This site on the O-methyltransferase YrrM, from Bacillota, sets greasy side chains among charged ones. A binder has to cover exposed tryptophan, proline and leucine surfaces while leaving the neighboring lysines, arginines and aspartates with either water or a suitable partner. All structures and outcomes here are computed, and no binding has been measured.

Target sequence: MVKPSLVERAMSLANRLSYNNSCLDEVGELLHVLVGHLQTGKIAEIGTGCGVSTAWMASATSLDLFTVDRDVRTSSVVRDLFFDLPHVHPILGEWEQILEEGPFRFVFVDAKPAKLAGVDRIVNATEVGGLICLDDFTPIEFWPEDWKGKQDRVRETWLHHPKLVAVELRTSLKTSVILASRIL

Starting design, a 92-residue minibinder: KGVHDRTFSEFYYLAEDAINDGDREELKEVLRDAIEWAEYYEEIGDNSKYGSDKKPTAQEMIDDLEYLHEMEFSASNPEGWEMYKEALAEVQ

Co-folded model of the target and the binder:
Amino acid sequence: MVKPSLVERAMSLANRLSYNNSCLDEVGELLHVLVGHLQTGKIAEIGTGCGVSTAWMASATSLDLFTVDRDVRTSSVVRDLFFDLPHVHPILGEWEQILEEGPFRFVFVDAKPAKLAGVDRIVNATEVGGLICLDDFTPIEFWPEDWKGKQDRVRETWLHHPKLVAVELRTSLKTSVILASRIL
Amino acid sequence: KGVHDRTFSEFYYLAEDAINDGDREELKEVLRDAIEWAEYYEEIGDNSKYGSDKKPTAQEMIDDLEYLHEMEFSASNPEGWEMYKEALAEVQ
């Protein structure tokens, strides 16, 4: 698959900054499809990083895409990357600031504390009928030995939330995402 | 920024920074502030800074913070994770 040029530019910036936490290509391609199918609504990303996942989504839509990160180091680079895309709205700050721009048709969650403490705020900021995708889950066979008997509280919260229907999807050998639809 | 103006996520990242810096005294200060923060919001019954519709106890909030750092560091930075546990035990 040929990557969008915006994605290639974001990946180049991530490499230049030695930023190692950008999404996998498989996740980027999934986001491209999920966002590209949308006809209306707003999109939120919690955890911009160097803008790789942002670029995957921004390349698939003209809908308003808000993205938040607290990291000052990457902020100006991200703003420069997207400066000529008026539908892309980077926010420098704590993730909760993005909630002011809601509600959203699609939310991508890539910041660890938001996955546990932010669950109900994110669900409530997602339109009924909207989707939430959470990145960066480690399949249980790759957990440290001292964790293989513990409950994964993040997974349990999202997979069993009373307002959601959700599924875990393996995105690579060592990673999965949770994809959820808000039904209430 | 005052302690009570912080969110749960901010304490997560402040502790993460202290762990990555190997700064045990900073980590203790962050955790002491997180405990004070959690007790304050439990007392007044305001869960808006935590981000959940349920009203957790202060201990549940501190347990969640510990859980997230254990998942992040216990394998990748065992020394930093040990420092976290020692710091938390000292300030609780």
């Amino acid at each position: 698959m040929v990557k969008p040029s915006l994605v290639e530019r974001a990946m180049s910036l991530a490499n230049r900054l030695s930023y190692n936490n950008s999404c996998l290509d498989e996740v980027g391609e999934l986001l491209h499809v999920l966002v590209g199918h949308l006809q209306t609504g707003k999109i939120a990303e919690i955890g911009t990083g160097c803008g790789v996942s942002t670029a995957w989504m921004a390349s698939a839509t003209s809908l308003d895409l808000f993205t938040v990160d607290r990291d000052v180091r990457t902020s100006s680079v991200v703003r420069d990357l997207f400066f000529d895309l008026p539908h892309v709205h980077p926010i420098l700050g704590e993730w909760e600031q993005i909630l002011e721009e809601g509600p959203f048709r699609f939310v991508f969650v890539d910041a660890k504390p938001a996955k546990l403490a932010g669950v109900d705020r994110i669900v409530n900021a997602t339109e009924v009928g909207g989707l939430i995708c959470l990145d960066d889950f480690t399949p249980i066979e790759f957990w440290p030995e001292d964790w293989k008997g513990k409950q994964d509280r993040v997974r349990e919260t999202w997979l069993h939330h009373p307002k959601l229907v959700a599924v875990e999807l393996r995105t690579s050998l060592k990673t999965s995402v949770i994809l959820a639809s808000r039904i209430l | 920024k005052g302690v009570h103006d912080r969110t749960f996520s901010e304490f997560y990242y402040l502790a993460e920074d202290a762990i990555n810096d190997g700064d045990r005294e900073e980590l203790k200060e962050v955790l002491r502030d997180a405990i004070e923060w959690a007790e304050y919001y439990e007392e007044i019954g305001d869960n808006s800074k935590y981000g959940s519709d349920k009203k957790p106890t202060a201990q549940e909030m501190i347990d969640d913070l510990e859980y997230l750092h254990e998942m992040e560091f216990s394998a990748s930075n065992p020394e930093g994770w040990e420092m976290y546990k020692e710091a938390l035990a000292e300030v609780q």

At the outset, the binder's first helix lays Phe8, Tyr12 and Tyr13 around target Pro113. A loop carrying Tyr50 and Asp53 runs past target Ala117 and Asp120. The third helix reaches target Lys112, Leu116, Trp147 and Arg153. Every change below is made in the binder, and each mutant is compared with the working design, the best one so far.

The mutant with E70I and M71Q scores below the starting design. Ile70 packs against target Pro144 and Trp147, shedding the glutamate's unfavorable approach to Asp146 but also its salt bridge to Lys150. Gln71 leaves Trp147, where the methionine rested, for target Lys112 and hydrogen bonds to Thr138. Binder Tyr50 also slips off target Ala117. The new polar bonds apparently do not repay these losses.

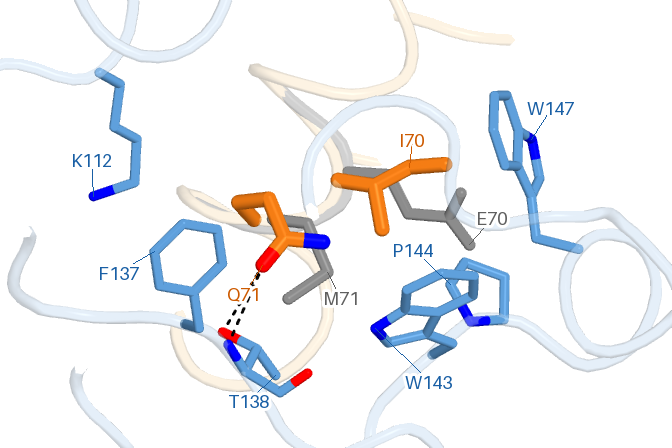
M71Q and E70I near target Lys112, Thr138, Pro144 and Trp147, with the old binder laid onto the new pose, old side chains gray, new ones orange and target residues blue. Here and below, any dashes link polar atoms that lie close in one sampled model; the discussion ignores those that don't recur across predictions.

R24S with Y67Q comes out about level, and the starting design stays. Position 24, in the second helix, has no lasting target contact as either residue. Tyr67 packed on target Trp147 and Arg153 and hydrogen-bonded to Asp152 and the Arg153 backbone, whereas Gln67 bonds only to the Gln151 backbone. The large ring seems dispensable.

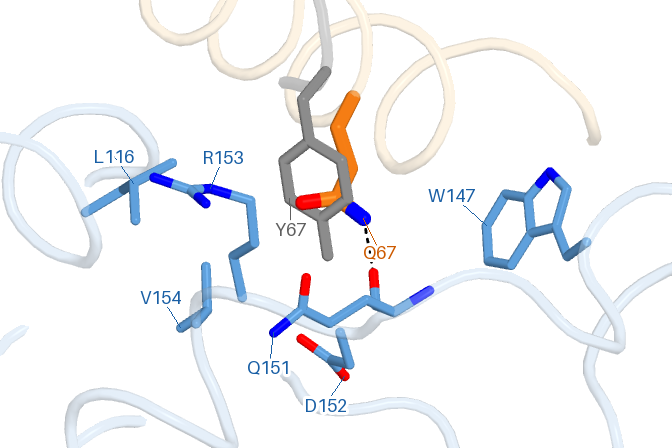
Y67Q beside target Trp147, Gln151, Asp152 and Arg153.

Pairing Y50I with Y67Q is disfavored by the calculation. Gln67 makes the same backbone bond as before, but Ile50 only grazes target Ala117, against which the tyrosine packed. Since Y67Q was tolerated in the previous pair, suspicion falls on Y50I: a short, branched side chain may not cover alanine as a flat ring does.

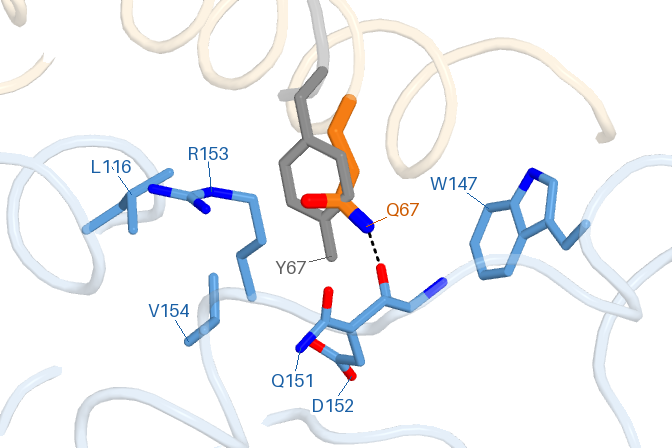
Y67Q among target Leu116, Trp147, Gln151 and Arg153.

D64S with Y67Q scores above the starting design. Ser64 keeps the aspartate's packing on target Leu116 and gives up its salt bridge to Arg153, which binder Asp63 takes over. Gln67 now packs on Arg153 and bonds to the backbones of both Gln151 and Arg153. A small neutral residue may suit the leucine better than a carboxylate and let the glutamine settle, although D64S is not tested alone. Both changes enter the working design.

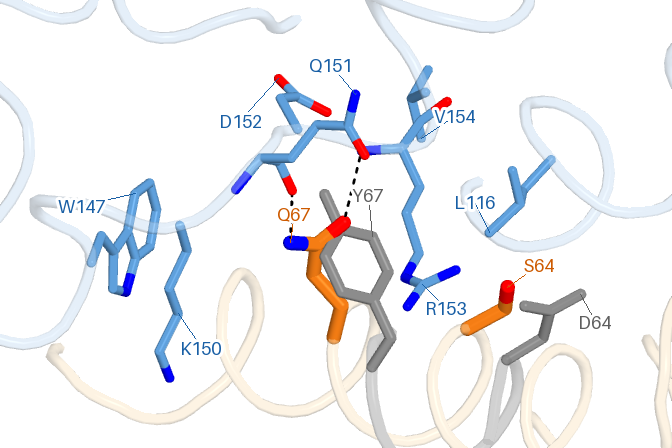
Y67Q and D64S with target Leu116, Gln151 and Arg153.

The calculation strongly disfavors E70D with M71Q. Asp70 retains the salt bridge to target Lys150 and adds a hydrogen bond to Trp147. Met71 had spread across target Trp143, Trp147 and Asp152, but Gln71 touches only Trp147. Lost nonpolar cover is a plausible cause, consistent with the earlier M71Q mutant, though both also alter position 70.

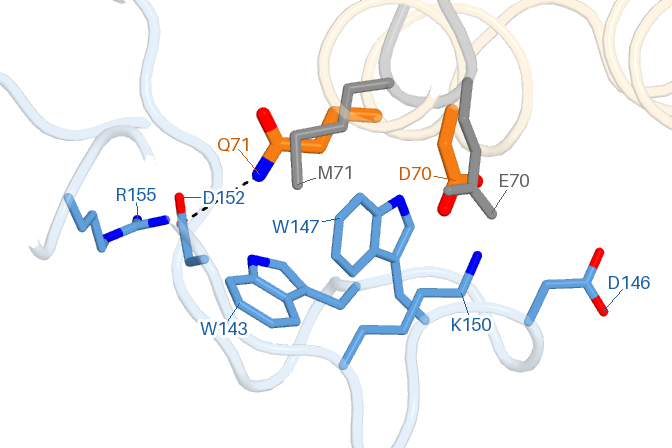
E70D and M71Q near target Trp143, Trp147, Lys150 and Asp152.

Q67H and S74G together fall far below the working design. His67 holds on to target Arg153 but misses the Gln151 backbone, and Gly74 has no hydroxyl for the serine's bond to Trp147. Binder Asp63 also loses its salt bridge. Glycine tends to loosen helices, so the cost could be structural as well as interfacial.

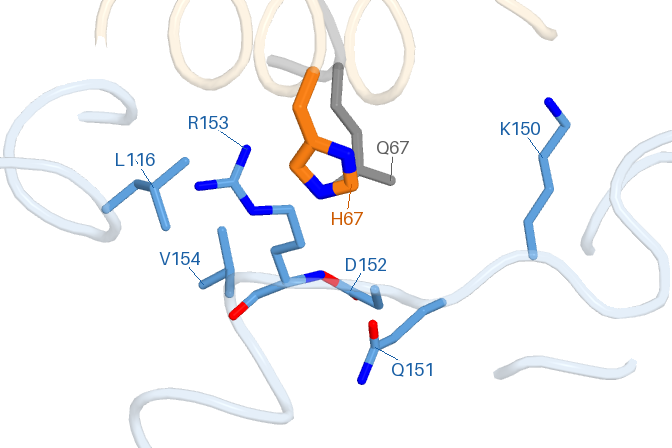
Q67H next to target Gln151, Asp152 and Arg153.

With Y12R and Y13K, the mutant is heavily disfavored. Both tyrosines packed on target Pro113, with Tyr12 also against Lys112 and Tyr13 against Arg70. No reliable pose emerges for the replacements. Aromatic faces fit well against proline, and exchanging them for positive charges beside a lysine and an arginine probably combines poorer packing with repulsion.

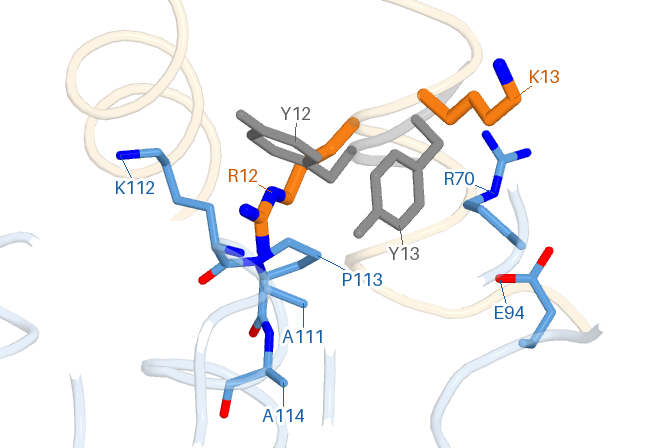
Y12R and Y13K laid onto the earlier design's pose, near target Arg70, Lys112 and Pro113.

Q67L plus E72Y also scores far lower. The complex cannot be placed with confidence, so only the old contacts are informative. Leucine cannot reproduce the bonds from Gln67 to the target backbone, and tyrosine lacks the charge that paired Glu72 with target Lys112. Either loss could matter.

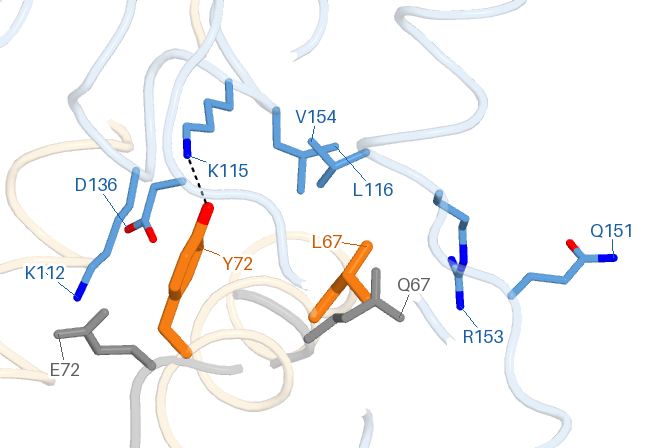
Q67L and E72Y with target Lys112, Gln151 and Arg153.

S48D with D63A is disfavored by a wide margin. In the loop, Asp48 forms a salt bridge with target Arg121, which the serine hardly reached, while Ala63 abandons the bridge to Arg153. Binder Gly51 and Asp53 lose their backbone bonds to target Asp120, and Tyr50 moves from Ala117 to Leu99. The new ion pair may come at the price of a displaced loop.

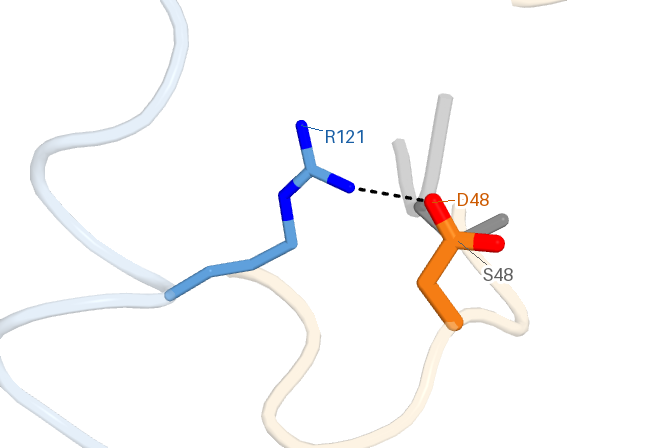
S48D and target Arg121, with the old binder laid onto the new pose.

The calculation favors S52T with K54E. Both loop positions merely brush target Asp120 before and after, so their own contacts do not explain the gain. Farther away, binder Gln67 trades its bond to the Gln151 backbone for one to Asp152, Glu66 packs on target Trp147, and Glu70 lets go of Lys150. The loop may be adjusting how the third helix sits. The working design now includes both changes.

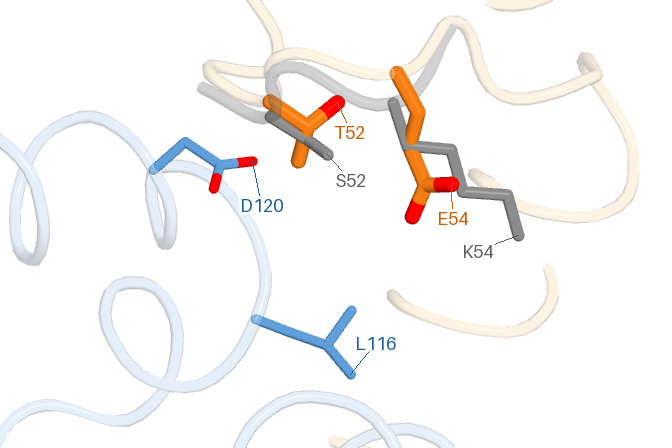
S52T and K54E near target Leu116 and Asp120.

Y50I combined with A75P lands far below this new working design, without a dependable pose. Tyr50 had packed on target Ala117 and bonded, backbone to backbone, with Gly118. Ala75 had no steady contact, but proline could distort the third helix. The result fits the earlier doubt about Ile50 without isolating it.

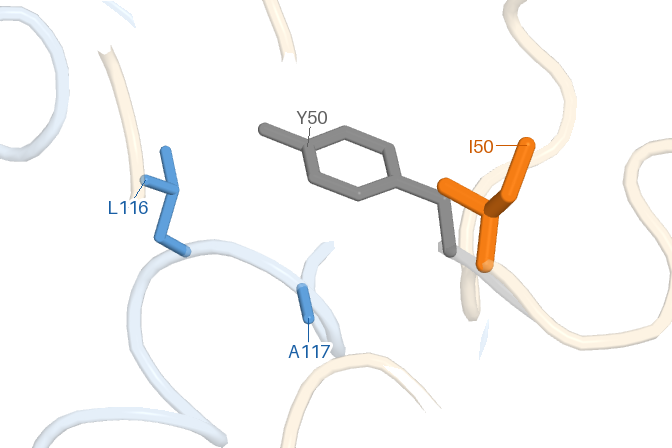
Y50I beside target Leu116 and Ala117.

E60N with D63E is strongly disfavored. Glu60 and Asp63 both packed on target Arg153; Asn60 hydrogen-bonds to it instead, and Glu63 keeps the salt bridge without the packing. Binder Tyr50 also loses its bond to target Gly118. Close fit around the arginine may matter as much as opposite charge.

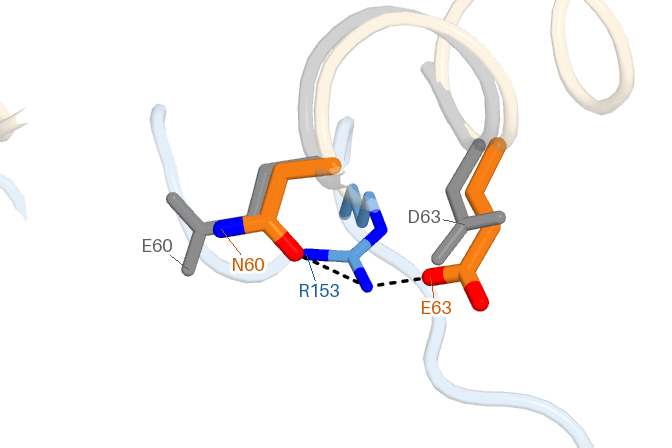
D63E and E60N around target Arg153.

For E66K with E72A, the score drops steeply and the pose becomes uncertain. Glu66 lay against target Trp147, and Glu72 both packed and paired with Lys112. Alanine can supply neither the reach nor the charge, while Lys66 makes the helix more positive near a basic part of the target. Both effects could contribute.

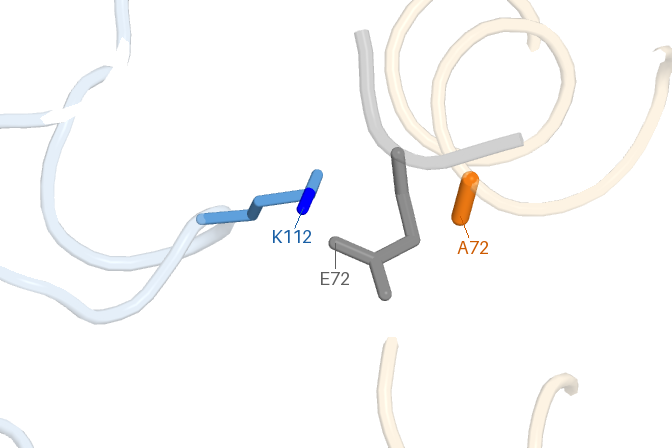
E72A facing target Lys112.

T52S and E70F score well below the working design. Phe70 adds target Trp143 to the Pro144 and Trp147 contacts that the glutamate already made, and Ser52, like the threonine, scarcely touches the target. Meanwhile binder Tyr50 and Gly51 lose their backbone bonds to target Gly118 and Asp120. Extra aromatic contact seems not to offset a loosened loop.

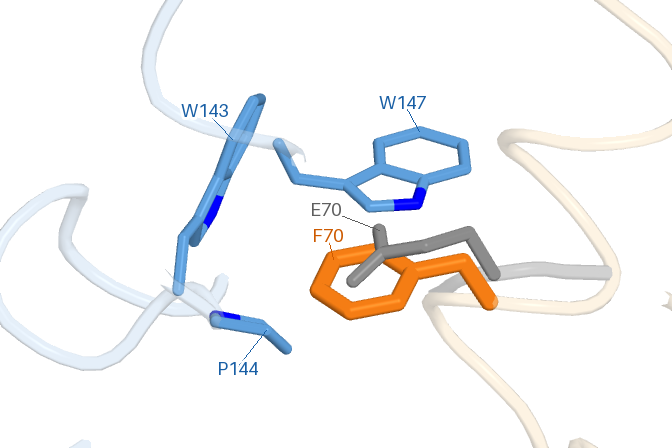
E70F against target Trp143, Pro144 and Trp147.

The calculation weighs heavily against Y13V with K85M and finds no trustworthy pose. Valine is probably too short to span target Arg70 and Pro113 as Tyr13 did. In the fourth helix, methionine removes the charge with which Lys85 bridged to target Asp146.

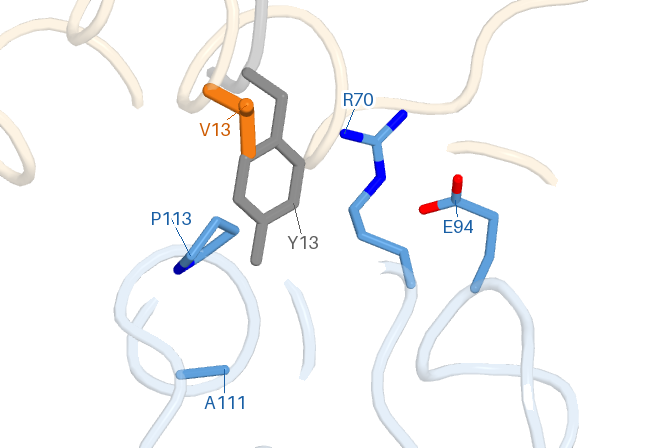
Y13V near target Arg70 and Pro113.

T52S with Q67Y, which restores two starting residues, scores far below the working design. Ser52 gains a backbone bond to target Ala117, but binder Tyr50 loses its own to Gly118. Tyr67 keeps the glutamine's bonds to Asp152 and the Arg153 backbone, yet drops the one to Val154 and packs on Arg153, from which binder Asp63 disengages. In this setting the ring may crowd out the salt bridge.

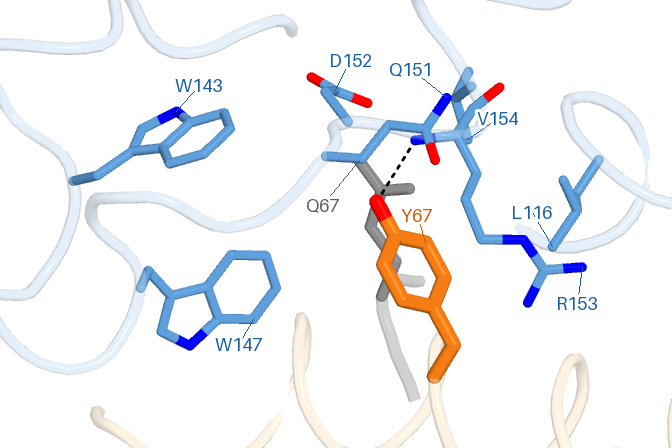
Q67Y among target Trp147, Asp152, Arg153 and Val154.

G51R with E70K is sharply disfavored and leaves the binder's placement unresolved. Gly51 bonded through its backbone to target Asp120, a close approach that may leave no room for arginine, especially near target Arg121. Lys70 reverses the charge of a residue that packed on target Pro144 and Trp147.

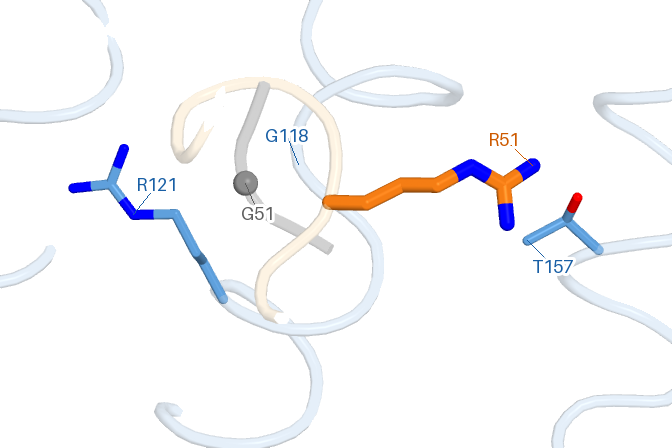
G51R near target Gly118, Arg121 and Thr157.

Y50F with D53N scores much lower too. Asn53 preserves the aspartate's packing and backbone bond with target Asp120 while removing a like-charge pairing. Phe50, however, makes only glancing contact with Ala117 and loses the bond to Gly118. That bond does not use the tyrosine hydroxyl, so any role for the hydroxyl would be indirect.

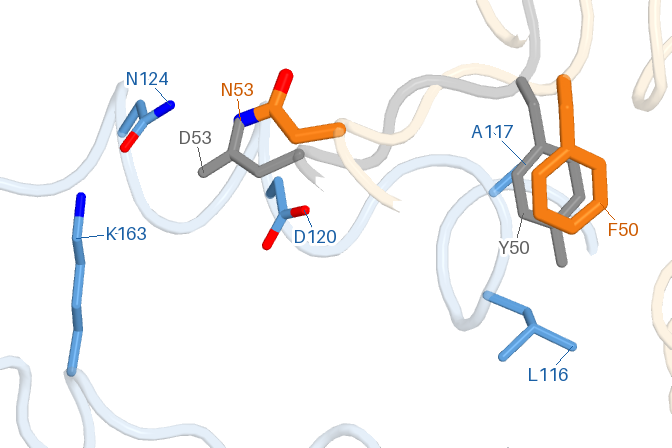
D53N and Y50F beside target Ala117 and Asp120.

The best design overall carries S52T, K54E, D64S and Y67Q. It scores far above the start, and its predicted interface is confident.

Final sequence: KGVHDRTFSEFYYLAEDAINDGDREELKEVLRDAIEWAEYYEEIGDNSKYGTDEKPTAQEMIDSLEQLHEMEFSASNPEGWEMYKEALAEVQ

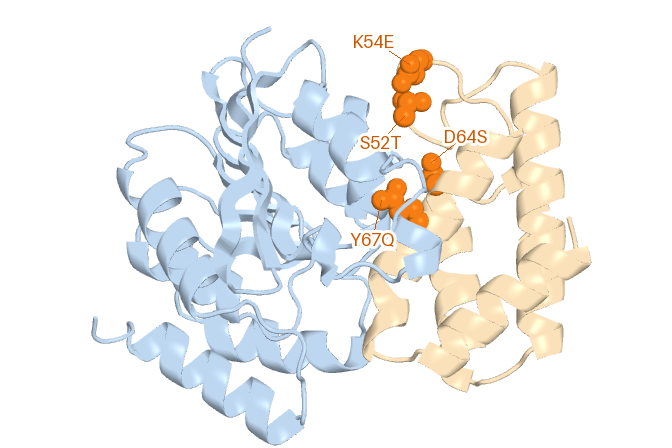
The whole final complex, with the target pale blue, the binder pale orange and side chains that differ from the start as orange spheres.

Because the changes come in pairs, the preferences at single positions remain inferences. The predictions favor aromatic residues at binder positions 12 and 13 over target Pro113, with Phe8 on target Ala117 and Ser9 bonding to target Trp95 and Glu96. They favor a loop that keeps Tyr50 and Gly51 bonded to the target backbone at Gly118 and Asp120, followed by Thr52, Asp53 and Glu54.

Along the third helix, the favored pattern is Glu60 and Asp63 around target Arg153, a small Ser64 against Leu116, and Gln67 bonding to Asp152 and the backbone of Arg153 and Val154. Glu66, Glu70 and the fourth helix's Trp81 cover target Trp147. Nonpolar Leu68 and Met71 pack on target Lys112, while Glu72 pairs with that lysine and Lys85 with target Asp146.

The calculation disfavors the mutants that remove those tyrosines or salt-bridging charges, make position 71 polar, replace Gln67 with a ring or leucine, or put glycine or proline in the third helix. It also argues against an extra salt bridge or aromatic contact gained while the loop's backbone bonds are lost.